A tryptophan on a helix of the target, an ATP cone domain-containing protein from Fluviicoccus, offers a broad, flat ring for a binder to lie against. The binder here is a nanobody, numbered sequentially along its chain. All structures and effects on binding are computed, not measured.

The target sequence is: MTTPAIRLGPSTLRKRNGDTAAFDLNKIERAITAAGEGIDEFGPAMAWMLAHAVEVYLADLKELDTAQVQDMVEQQLMEAGYFRTARAFILQRERRRVERLTAGL

The starting nanobody is: QVQLQESGGGLVQAGGSLRLSCAASRSLDSITFLNWYRQPPGMQRELVATIGNDGSTYYADSVKGRFTISRDRARNTVYLQMNSLKPEDTGVYYCNAIRLIRRTRKQYTYWGQGTQVTVSS

That tryptophan is W48. The binder starts with F33 (CDR1), T50 and Y58 (CDR2) around it, while CDR3 reaches the target's A53, V56, Y57 and D60. Each design alters the running best, initially this starting sequence.

With N35→M in CDR1, Y58→P and R102→H in CDR3, the binder is predicted to hold the target more loosely. N35 only grazes the target's M49, but Y58 covers its P44, A45 and W48, and R102 forms a salt bridge with its D60. The model cannot place the variant reliably, so any new contacts are unknown.

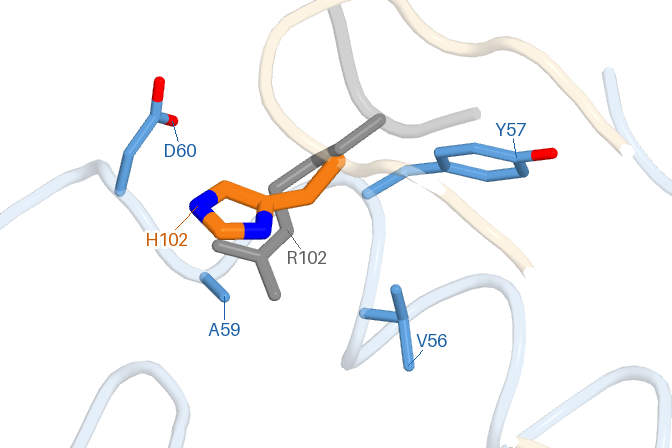
R102→H is shown near the target's V56 and D60, with the old side chain gray, the new one orange and target residues blue. Each close-up shows one of several predicted models, with close polar atoms joined by dashes; the text counts only contacts that most of the models share.

The design with S56→T in CDR2 and R102→V should bind less tightly than the running best. Valine cannot reproduce arginine's salt bridge or its hydrogen bond to the backbone of the target's V56. With the pose uncertain, however, neither change can be singled out.

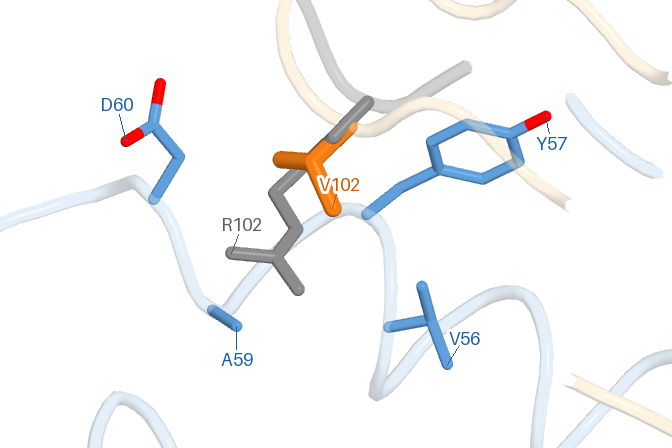
R102→V is shown near the target's V56, Y57 and D60.

Placed in the running best, F33→N, Y58→F and R102→I shift predicted binding sharply downward. No dependable pose emerges. Asparagine removes the ring lying against the target's W48, M49 and H52, plausibly a greater loss than the tyrosine's hydroxyl.

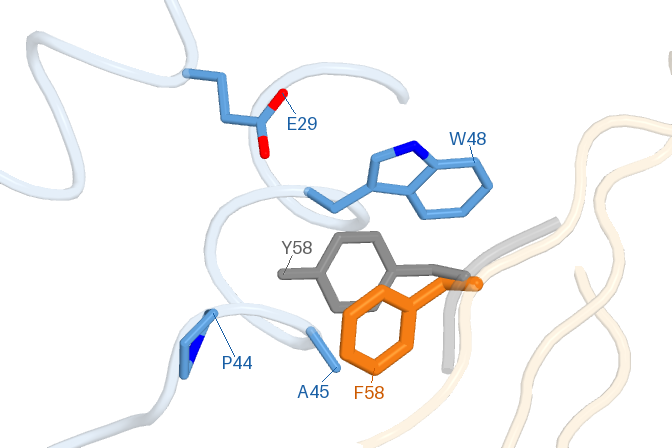
Y58→F is overlaid on the earlier pose, beside the target's P44, A45 and W48.

With S56→E and R102→G, the binder is expected to bind about as before, and the running best stays. Glycine gives up the salt bridge to the target's D60, and Y58 loses the target's P44, while the longer glutamate settles against W48. Either the arginine is dispensable or the glutamate compensates.

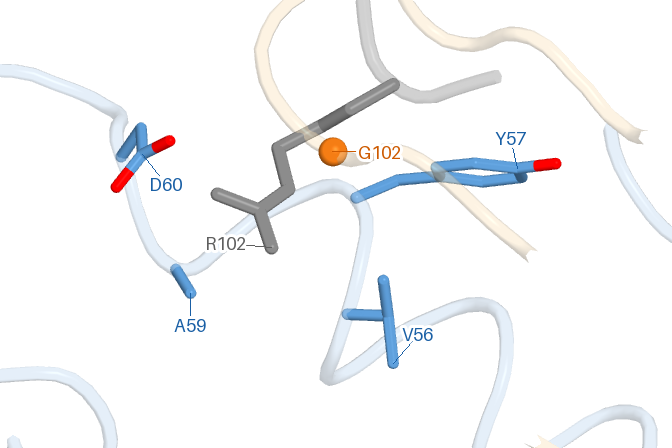
R102→G is shown near the target's V56, Y57 and D60.

The design with T50→V, S56→Y and Y58→W should bind less tightly. All these CDR2 positions border the target's W48, and T50 also meets its M49. Larger rings might crowd this patch, though the pose is too uncertain to tell.

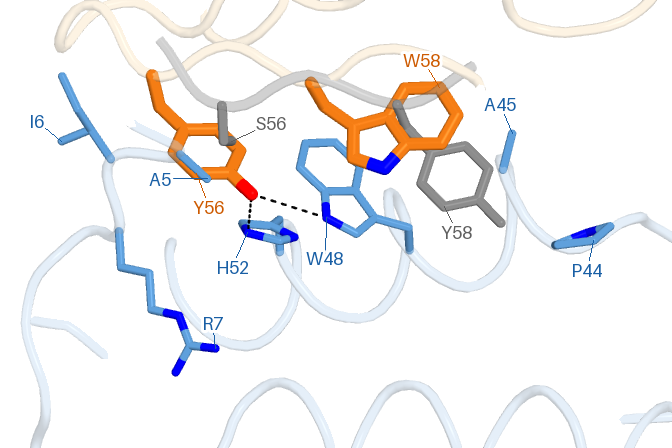
S56→Y and Y58→W are shown around the target's P44, W48 and H52.

Introducing G55→S, S56→G and R102→T lowers predicted binding greatly. The binder's G55 has no lasting target contact, and S56 only brushes the target's W48 and H52. Moving a glycine could reshape CDR2, but without a trustworthy pose the contacts offer no explanation.

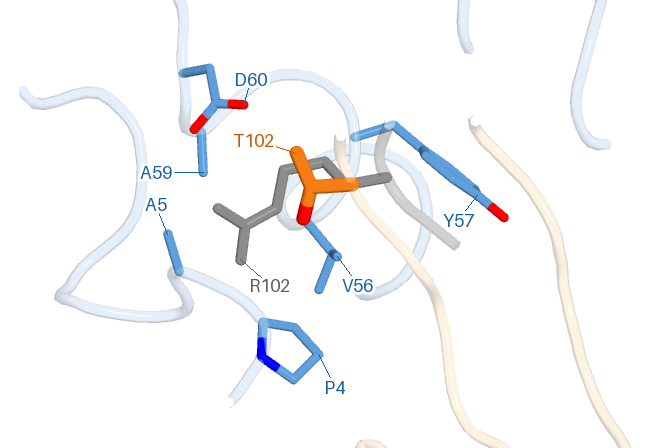
R102→T is shown near the target's V56, Y57 and D60.

With F33→T, G52→L and Y58→F, the modelled binder holds far more loosely. Threonine removes the aromatic face at 33, while leucine adds bulk where glycine skims the target's W48. The variant's placement is unresolved, so their separate effects are unknown.

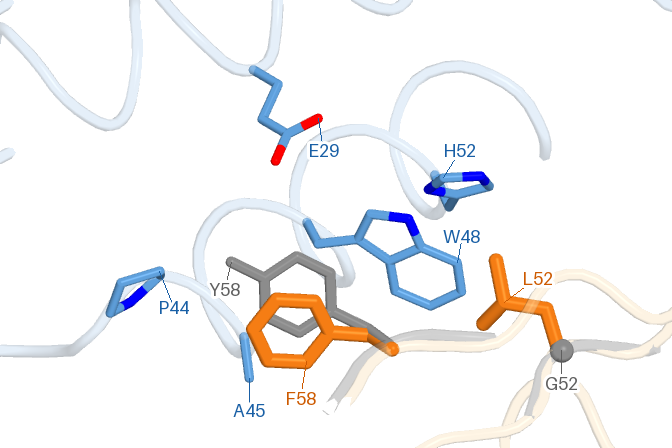
Y58→F and G52→L are overlaid on the earlier pose, near the target's P44, W48 and H52.

The design with G52→D, D54→S and S56→I should bind much less tightly. Serine cannot keep D54's salt bridge to the target's R7, and aspartate puts a charge beside the target's largely nonpolar W48. Both are possible costs, although the model settles on no pose.

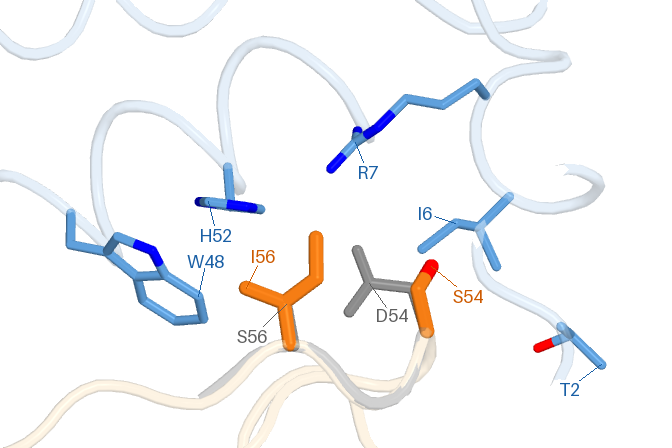
D54→S and S56→I are overlaid on the earlier pose, near the target's R7, W48 and H52.

Placed in the running best, Y58→K and the CDR3 change Q107→R shift predicted binding strongly upward, and both are carried forward. Lysine's hydrocarbon stem keeps tyrosine's contacts with the target's P44, A45 and W48, while its charged tip adds a salt bridge to E29. The binder's framework residue D61 also reaches P44. R107 merely brushes the target's Y57, so lysine looks the likelier contributor, though it is not tested alone.

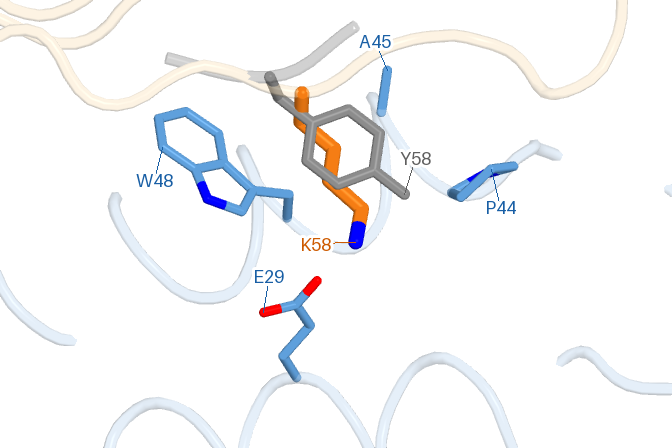
Y58→K is shown with the target's E29, P44, A45 and W48.

With G52→I, T57→S and K106→G, the binder is predicted to hold more tightly, and this design becomes the running best. Isoleucine lays a hydrophobic side chain against the target's W48, which the binder's S56 now meets as F33 leaves it. The binder's S57, like the threonine before it, makes only glancing contact. In CDR3, G106 hydrogen-bonds through its backbone to the target's Y57, and R107 pairs with the target's E79. Glycine's flexibility may help the loop settle.

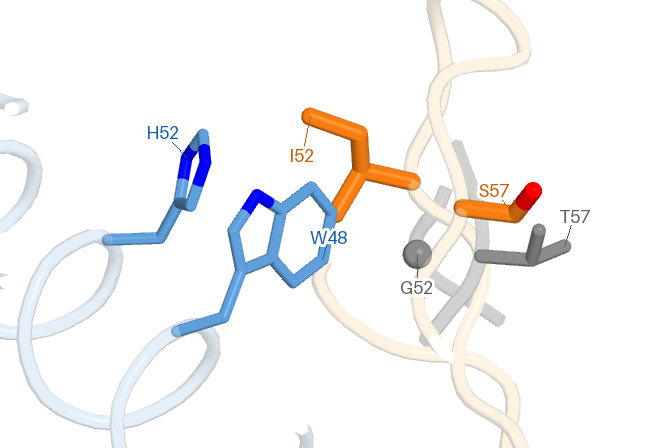
G52→I and T57→S are shown near the target's W48 and H52.

The design with F33→W and L100→V should bind far less tightly than the running best. Tryptophan keeps phenylalanine's contacts and adds a hydrogen bond to the target's H52, but the shorter valine in CDR3 loses the target's A53. The binder's K58 also parts from E29 and P44, suggesting that the fit shifts across the site.

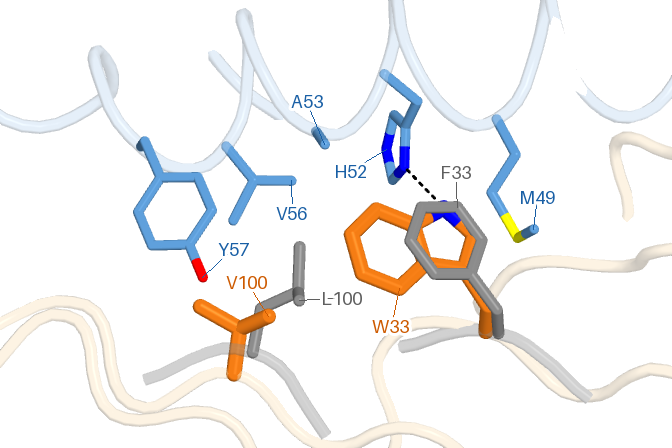
F33→W and L100→V are shown along the target's M49, H52, A53, V56 and Y57.

Introducing S56→Y and K58→M lowers predicted binding. Tyrosine meets the target's W48, as serine does. Methionine resembles lysine's stem and keeps the target's A45 and W48, but loses P44 and, being uncharged, the E29 salt bridge. The binder's R107 loses E79 too, so weaker charge pairing may be responsible.

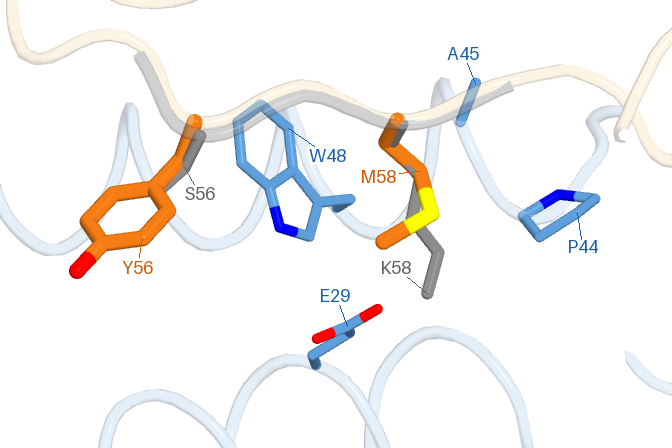
K58→M and S56→Y are shown with the target's E29, P44, A45 and W48.

With N35→L, I52→F and L100→M, the binder is expected to hold far more loosely. Leucine still only grazes the target's M49, methionine keeps the old contacts, and phenylalanine spreads from the target's W48 onto H52 and V56. The binder's D54 pairs with R7, while its framework residues L47 and D61 lose M49 and P44 respectively. These trades do not readily explain so large a drop.

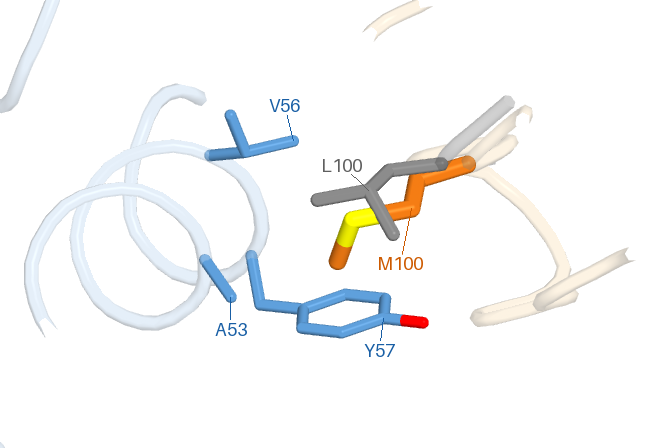
L100→M is shown beside the target's A53, V56 and Y57.

The design with F33→H and S56→N should bind much less tightly. Histidine keeps phenylalanine's contacts and hydrogen-bonds to the target's H52, and asparagine stays against W48. Despite added packing elsewhere, the binder's K58 and R107 lose their salt bridges, which may outweigh the gains.

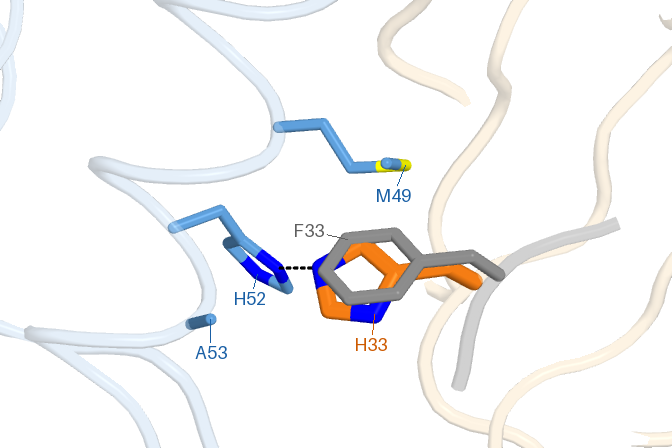
F33→H is shown beside the target's M49, H52 and A53.

Placed in the running best, F33→M and R107→F shift predicted binding steeply downward. Methionine reaches the same target residues as the ring it replaces. Phenylalanine at 107 cannot supply arginine's hydrogen bond to the target's Q76 or its salt bridge to E79, a plausible cost. The binder's K58 and D61 also slip off P44.

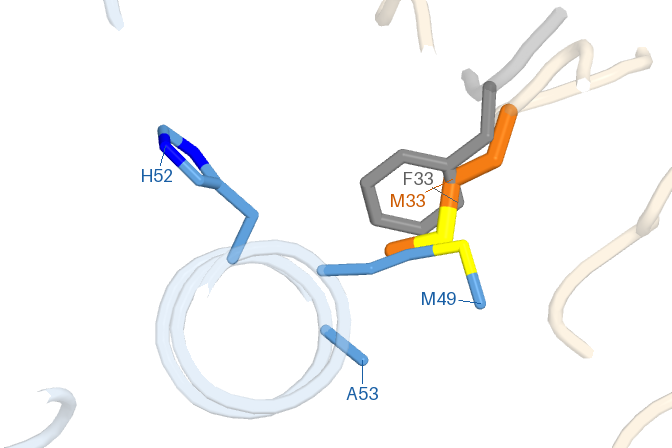
F33→M is shown beside the target's M49, H52 and A53.

With S57→T and K58→G, the modelled binder holds more loosely. The restored threonine makes a backbone hydrogen bond with the target's W48, but glycine gives up lysine's salt bridge and nearly all its packing. The binder's R107 again loses E79, and these losses probably dominate.

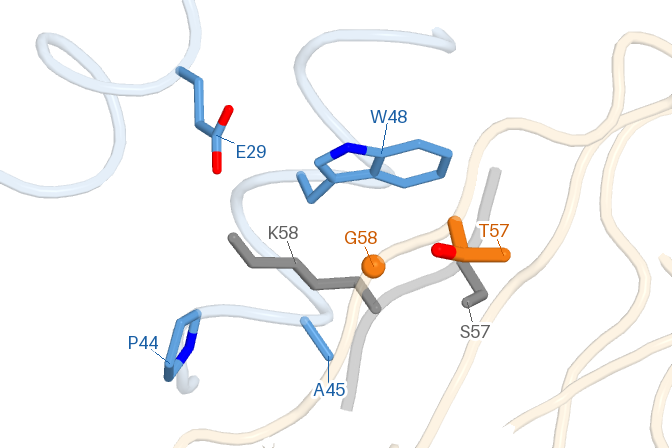
K58→G and S57→T are shown with the target's E29, P44, A45 and W48.

The best design overall carries G52→I, T57→S, Y58→K, K106→G and Q107→R. Its interface is modelled with confidence, and it is predicted to bind far more tightly than the start.

Its sequence is: QVQLQESGGGLVQAGGSLRLSCAASRSLDSITFLNWYRQPPGMQRELVATIINDGSSKYADSVKGRFTISRDRARNTVYLQMNSLKPEDTGVYYCNAIRLIRRTRGRYTYWGQGTQVTVSS

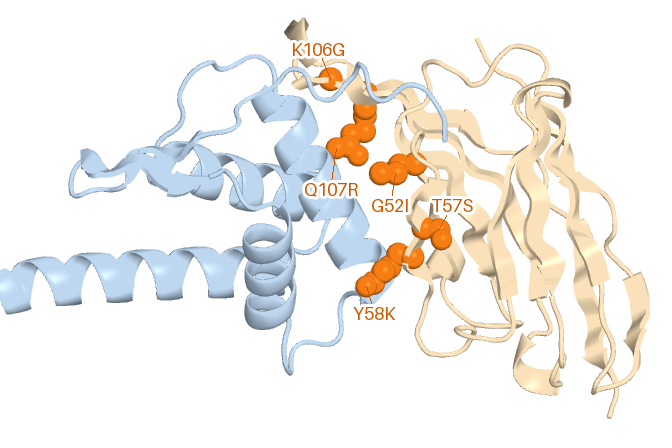
The final complex shows the target in pale blue, the binder in pale orange and the side chains that differ from the start as orange spheres.

For this target, the predictions favor a snug, mostly nonpolar center flanked by positive charges, though every change is judged alongside others. The binder's T50, I52 and S56 gather around the target's W48, and L47 covers A45, M46 and M49. Phenylalanine suits binder position 33, against the target's M49, H52 and A53, and leucine suits 100, against A53, V56 and Y57. Glycine at 106 offers its backbone to the target's Y57.

At the edges, the favored residues are lysine at 58, with a stem for W48 and a charge for E29, and arginine at 107 for the target's Q76 and E79. The binder's R102 pairs with D60 but appears more negotiable. The predictions argue against replacing F33 or L100, removing the charge at 58 or 107, or accepting an extra central hydrogen bond at the expense of the outer salt bridges.